# Designing a nanobody against Arabidopsis S-protein homolog 13

The target is S-protein homolog 13 (SPH13) from Arabidopsis thaliana.

Target sequence: GRLELKNEISGVASVRKAKLAVRCWSNEDDLGWNMLKPKQSRIWKFTTMNMWPFQKTEFRCQFRSGFGTTNEDVVTVFSVKDGFRKQCGVGGDECFWVAKRDGFYLRRIVKDGGGDSRKKYVDVLKSKWVWKW

Starting nanobody (numbered sequentially, like the target): QVQLQESGGGLVQAGGSLRLSCAASGFTFDDYAMGWYRQAPGKEREFVATISYWGSTYYADSVKGRFTISRDNAKNTVYLQMNSLKPEDTAVYYCARLEFDTSGWKYDYWGQGTQVTVSS

This is the structural model for those sequences.
């Protein structure tokens, strides 16, 4: 599996305002807090397996931006559950998230039924930034 | 150097109003979120209100609907309008500059404070 989280916060006067702090973890790993500069990505590659005792891979994150945080304090960004995987696109093994000036988005692959073979995507808003203390 | 100077405190009867001001200097004011906290004698510091550099506001539950934070970037000034004051609002009020890093939002500079006293 693959999880990518990209900071695309732009259109602000100061790079300082466009930084993104993120902490992500799974049952096995706590990846800690990391600061993403504008246009910077963090990528995690992992094996999805039902291990001991039939546990399933799930990643969750917390966010801090210069515009606030997500409405939910903790956001699920990857899960092997079929309902979640379908949201990330074909196969559901790779999820791509994008932070923008107005909020946090899931980048979803959209199949074109019209005969054009190029893959397209749409960004689906997960949460607007909420100014919380 | 960073300086924050509060003014506008005083004695007021319950139900009254005050407007606090905080003049800022020594930094690019537009680049920072600002806030107010208060401290009564013998108590811990209490969050009151914050305002982002683009004007979004957040309030403690105890002051929602009664207090309004605002900023004037042209004057490098942040304000706290306090209405319907209660004796429980009695405290020294501090203006603070906010910063965030991987540990969260924090106050990195604050002023000397201004006393607000609300009599019953």
């Amino acid at each position: 599996g693959r999880l990518e989280l990209k900071n695309e916060i732009s259109g602000v006067a100061s790079v300082r305002k466009a930084k993104l702090a993120v902490r992500c973890w799974s049952n096995e790993d706590d990846l800690g807090w990391n600061m993403l500069k504008p246009k910077q990505s963090r990528i995690w590659k992992f094996t999805t397996m039902n291990m001991w005792p039939f546990q399933k891979t799930e990643f969750r994150c917390q966010f801090r931006s210069g515009f606030g945080t997500t409405n939910e304090d903790v956001v699920t960004v990857f899960s092997v559950k079929d309902g979640f995987r379908k949201q990330c696109g074909v196969g559901g093994d790779e999820c791509f998230w994008v932070a923008k000036r107005d909020g946090f988005y899931l980048r979803r692959i959209v199949k074109d039924g019209g005969g054009d073979s190029r893959k397209k995507y749409v960004d689906v808003l997960k949460s607007k930034w909420v100014w919380k203390w | 150097q960073v300086q924050l100077q509060e003014s506008g405190g005083g004695l007021v009867q319950a139900g009254g109003s005050l407007r606090l001001s905080c003049a800022a200097s020594g930094f690019t004011f537009d680049d920072y979120a600002m806030g107010w906290y208060r401290q009564a004698p013998g108590k811990e510091r209490e969050f009151v209100a914050t305002i982002s550099y683009w004007g979004s506001t957040y309030y403690a539950d105890s002051v929602k609907g009664r207090f309004t934070i605002s900023r004037d970037n042209a004057k490098n000034t942040v304000y706290l309008q306090m209405n319907s004051l209660k004796p429980e609002d009695t405290a020294v009020y501090y203006c603070a500059r906010l910063e965030f890093d991987t540990s969260g939002w924090k106050y990195d500079y604050w002023g000397q404070g201004t006393q607000v006293t609300v009599s019953s």

All structures and binding effects here are computed predictions, not measurements.

## Round 1: W54E and T102Y

Once W54E and T102Y are introduced, the predicted interaction with SPH13 strengthens. In CDR2, W54 lies against target G66 and F67. Glutamate keeps the F67 contact and adds a salt bridge to target R101. In CDR3, tyrosine at 102 meets the same target residues as threonine: W33, N34 and M35. The new charge pair is a plausible source of the gain, though neither mutation is tested alone. This design becomes the parent sequence.

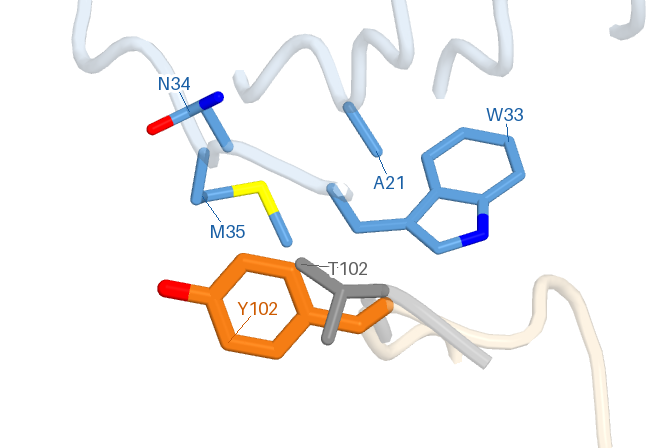
T102Y beside target A21, W33, N34 and M35, with the old side chain gray, the new one orange and target residues blue. Only one of the repeated predictions is pictured each time, with dashes for its possible hydrogen bonds; the text counts only contacts that most of the models share.

## Round 2: T50V, S52L, Y53P and E99Q

Predicted affinity with T50V, S52L, Y53P and E99Q is severely compromised. No reliable docking emerges, so only the old contacts offer clues. In CDR2, T50 hydrogen-bonds to target W131, S52 rests on that same ring, and Y53 covers target K17, G66 and F67. CDR3's E99 pairs with target R16. Removing hydroxyls, a ring and a charge together leaves several suspects. The parent sequence stays.

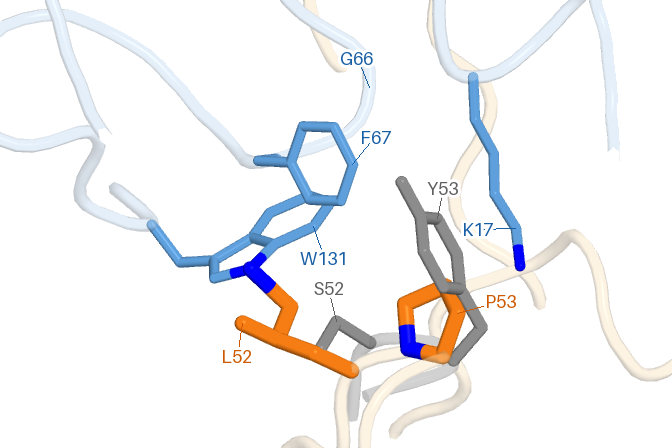
Y53P and S52L with target K17, G66, F67 and W131.

## Round 3: T50M, F100N, Y102M and S103Q

Computed against the parent sequence, T50M, F100N, Y102M and S103Q are strongly negative for binding and are dropped. Again the nanobody cannot be placed with confidence. Methionine lacks T50's hydroxyl, while asparagine removes the F100 ring that spans target K19, M35, R64 and S65. Either loss could matter, as could disturbing Y102 on target W33 to M35, or S103's backbone bond to target R64.

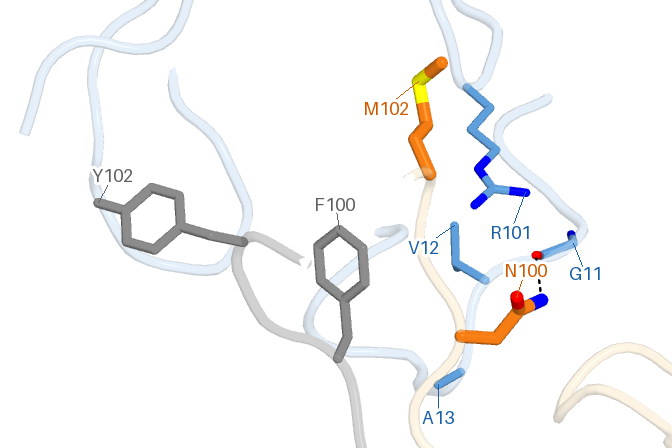
F100N and Y102M, with the old binder overlaid on the new pose, near target G11, V12, A13 and R101.

## Round 4: Y102T and G104N

Y102T and G104N render the nanobody neither more nor less potent in predicted binding. Threonine at 102 keeps only target M35 of tyrosine's partners, while asparagine at 104 hydrogen-bonds to target R64, which glycine only grazes. Elsewhere, binder F100 gains a backbone bond to target K19, and binder T50 and Y53 lose some contacts. Gains and losses may cancel, and the parent sequence stands.

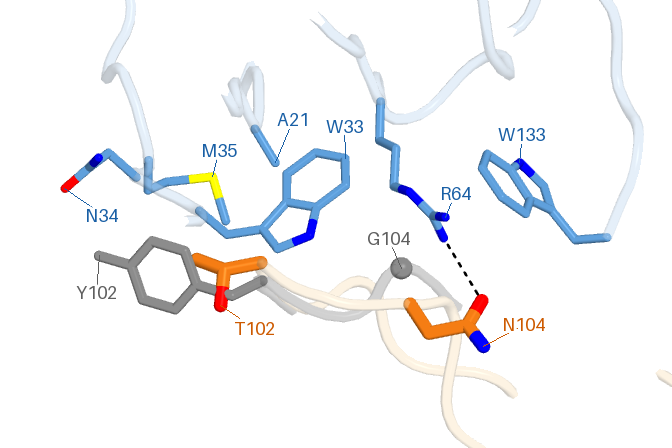
Y102T and G104N with target A21, W33, N34, M35, R64 and W133.

## Round 5: T50S, Y102T and G104D

Once T50S, Y102T and G104D are introduced, the modelled interaction weakens. S50 keeps the hydrogen bond to target W131 and adds one to the W133 backbone, but gives up threonine's packing against both tryptophans. D104 forms a salt bridge with target R64. Meanwhile, T102 hardly reaches the target, and binder Y53 loses its hold on target G66. The lost packing may outweigh the new polar contacts. None of these mutations is kept in this round.

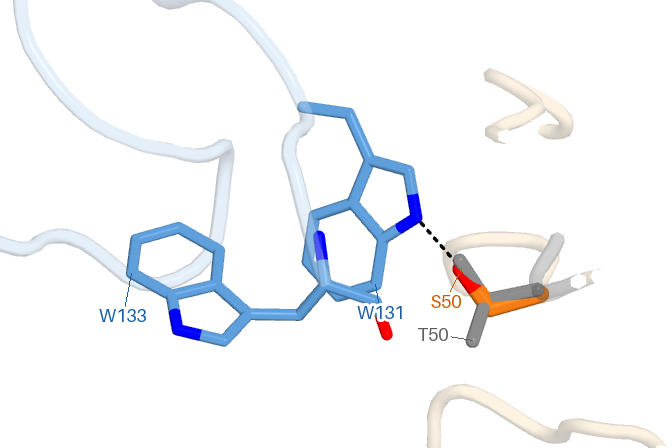
T50S beside target W131 and W133.

## Round 6: T50S, Y53W, Y102S, G104D and K106T

Expected affinity with T50S, Y53W, Y102S, G104D and K106T is slightly improved. S50 still hydrogen-bonds to target W131, and D104 pairs with target R64. W53 lies on target K17 and G66, without tyrosine's F67 contact or backbone bond. The small S102 only brushes target M35, while neighboring S103 now reaches target W33. Position 106 makes no lasting contact either way.

T50S and G104D also appear in round 5, so the difference presumably involves the other mutations, but the contacts do not single one out. All five enter the new parent sequence.

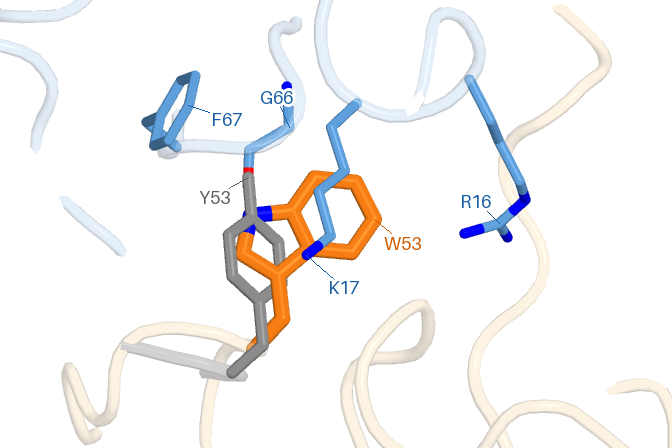
Y53W with target R16, K17, G66 and F67.

## Round 7: T106K

Computed against the new parent sequence, the reversion T106K is flat for binding. Neither side chain at this CDR3 position engages the target consistently, which suggests that K106T contributes little in round 6. T106 stays.

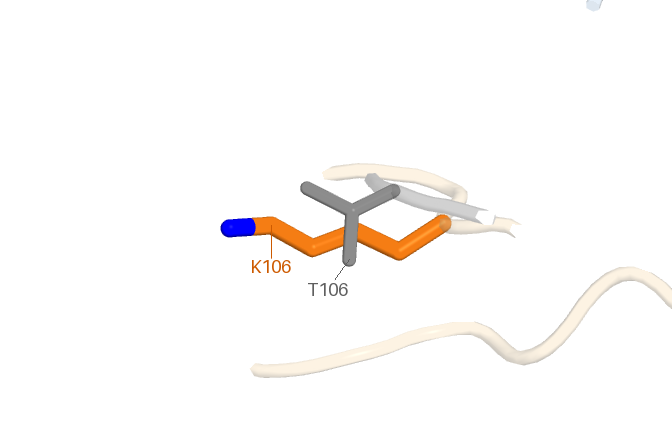
T106K, with no target residue near enough to draw.

## Round 8: S50I

S50I renders the nanobody a far weaker predicted binder and is discarded. Serine hydrogen-bonds to target W131, whereas isoleucine yields no trustworthy complex. This time position 50 is isolated. Serine and threonine are both tolerated, while every design with valine, methionine or isoleucine here fares badly. A need for the hydroxyl would fit them all, although crowding could contribute, and valine and methionine come with other mutations.

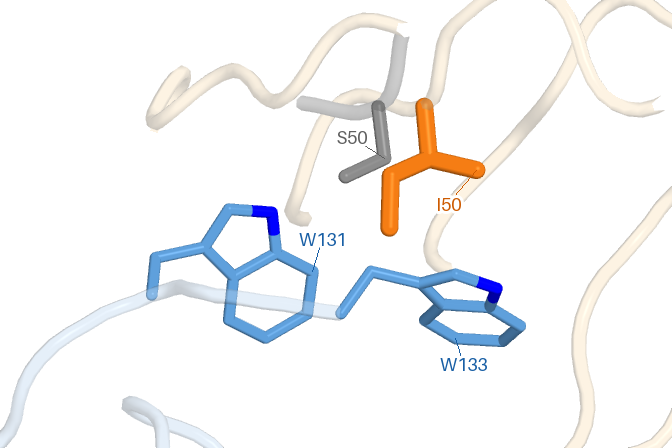
S50I beside target W131 and W133.

## Round 9: S103T

Once S103T is introduced, the predicted interaction strengthens. Serine at this CDR3 position touches target W33 and bonds through its backbone to target R64. Threonine keeps both contacts and also reaches target A21, N34 and M35, while binder F100 gains a backbone bond to target K19. The extra methyl group probably fills space on this largely nonpolar patch. T103 joins the parent sequence.

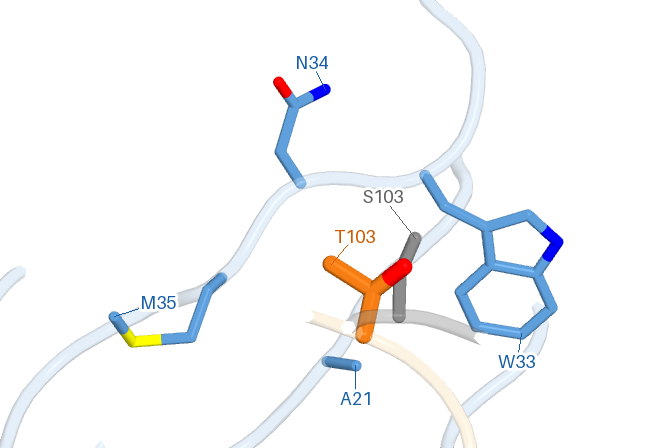
S103T with target A21, W33, N34 and M35.

## Round 10: T103E

Modelled affinity with T103E is compromised. Glutamate retains target W33 and the backbone bond to R64, but loses A21, N34 and M35. Binder F100 also loses its bond to target K19, which instead forms a salt bridge with binder D101. A long, charged side chain seems a poor match for the patch, so T103 stays.

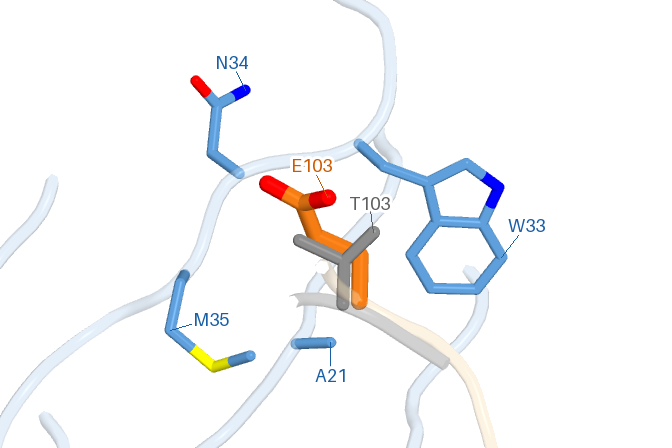
T103E with target A21, W33, N34 and M35.

## Round 11: T103N

Computed against the parent sequence, T103N is slightly negative for binding. Asparagine still sits against target A21 and W33 and keeps the R64 bond, but trades packing on N34 and M35 for a hydrogen bond to the M35 backbone. Binder W53, F100 and Y107 lose hydrogen bonds too. The new polar contact apparently falls short of replacing a snug fit, and the mutation is dropped.

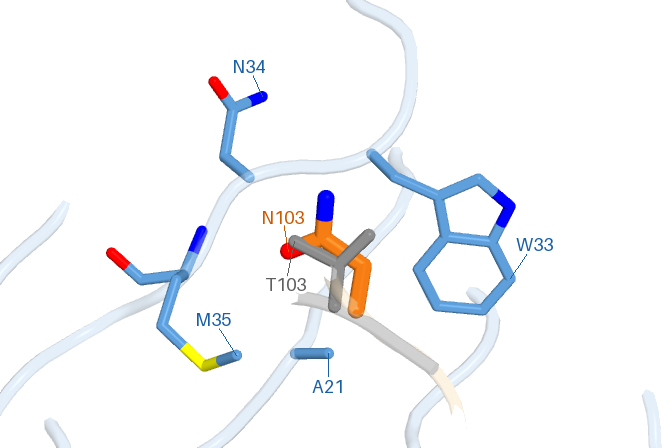
T103N with target A21, W33, N34 and M35.

## Round 12: D101P and S102E

D101P and S102E render the nanobody less potent in predicted binding. P101 gains a backbone bond to target K19 where aspartate has no stable partner, and E102, like serine, only skims target K19 and M35. The losses lie elsewhere: binder W53 loses its bond to target G66, F100 its packing there, and T103 its contact with target M35. Proline's rigidity may shift CDR3, though the two mutations cannot be separated. Neither is kept.

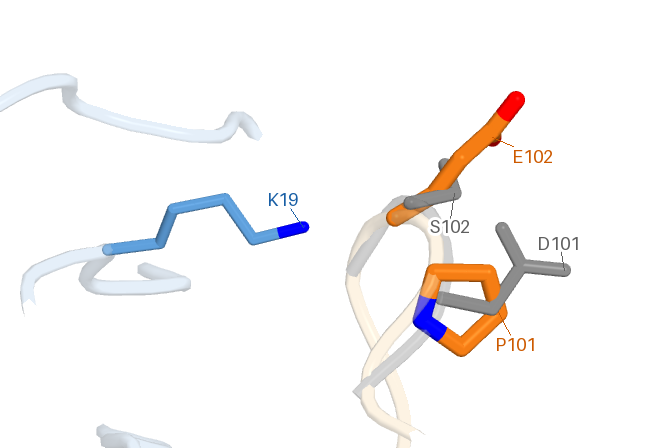
S102E and D101P near target K19.

## Round 13: T103V

Once T103V is introduced, the modelled interaction persists essentially unaltered. Valine has threonine's branched shape without its hydroxyl, and it keeps target A21, W33, N34 and M35 along with the backbone bond to R64. Binder F100 loses its bond to target K19 at no evident cost. Shape therefore seems to matter more than polarity at 103. The parent sequence retains threonine.

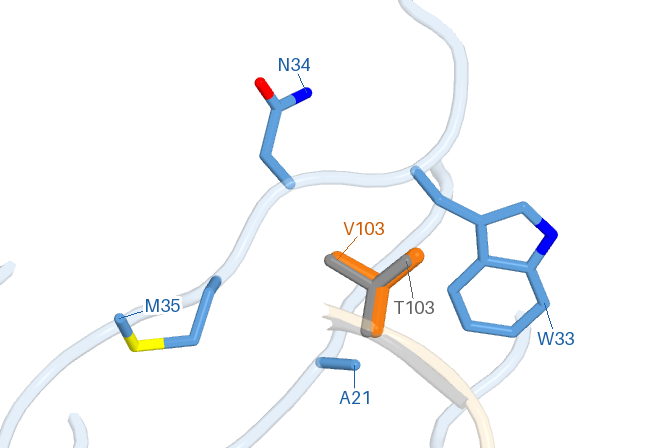
T103V with target A21, W33, N34 and M35.

## Round 14: Y58Q

Predicted affinity with Y58Q is compromised. In CDR2, Y58 lies across target W131, K132 and W133, whereas glutamine reaches only the latter two. Contacts also shift around binder D31, Y32, W53 and F100. A broad aromatic ring probably covers the tryptophan pair better than a flexible amide does, and Y58 stays.

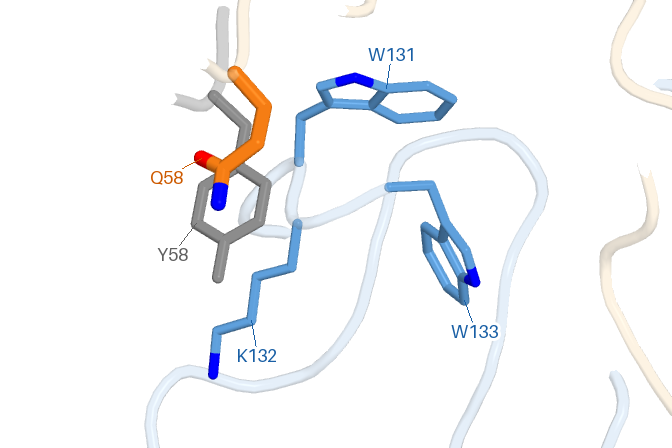
Y58Q with target W131, K132 and W133.

## The final design and what SPH13 favors

The best design comes from round 9 and carries T50S, Y53W, W54E, T102S, S103T, G104D and K106T. It is predicted to bind far better than the starting nanobody, with moderate confidence in the interface.

Final sequence: QVQLQESGGGLVQAGGSLRLSCAASGFTFDDYAMGWYRQAPGKEREFVASISWEGSTYYADSVKGRFTISRDNAKNTVYLQMNSLKPEDTAVYYCARLEFDSTDWTYDYWGQGTQVTVSS

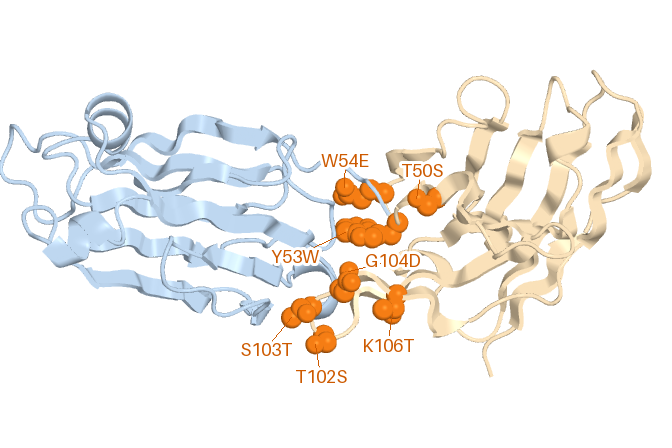
The whole final complex, with the target pale blue, the binder pale orange and side chains that differ from the start as orange spheres.

The predictions favor a binder that surrounds target W131 and W133 with aromatic and nonpolar side chains (F47, Y58, L98 and W105), plus a small hydroxyl-bearing residue at 50. At binder 103, they favor a compact, branched threonine or valine against target A21 and W33 to M35.

Binder D31, E54, E99 and D104 supply negative charges for target K17, R101, R16 and R64, respectively, while the rings of W53 and F100 cover the surface around target K17, K19 and R64 to F67. These contacts are part of the favored model, but none is tested alone. Binder 102 accepts several side chains, and 106 takes lysine or threonine equally well.

The predictions argue against hydrophobic replacements at binder 50, glutamate or (more mildly) asparagine at 103, trading the Y58 ring for glutamine, and combining D101P with S102E.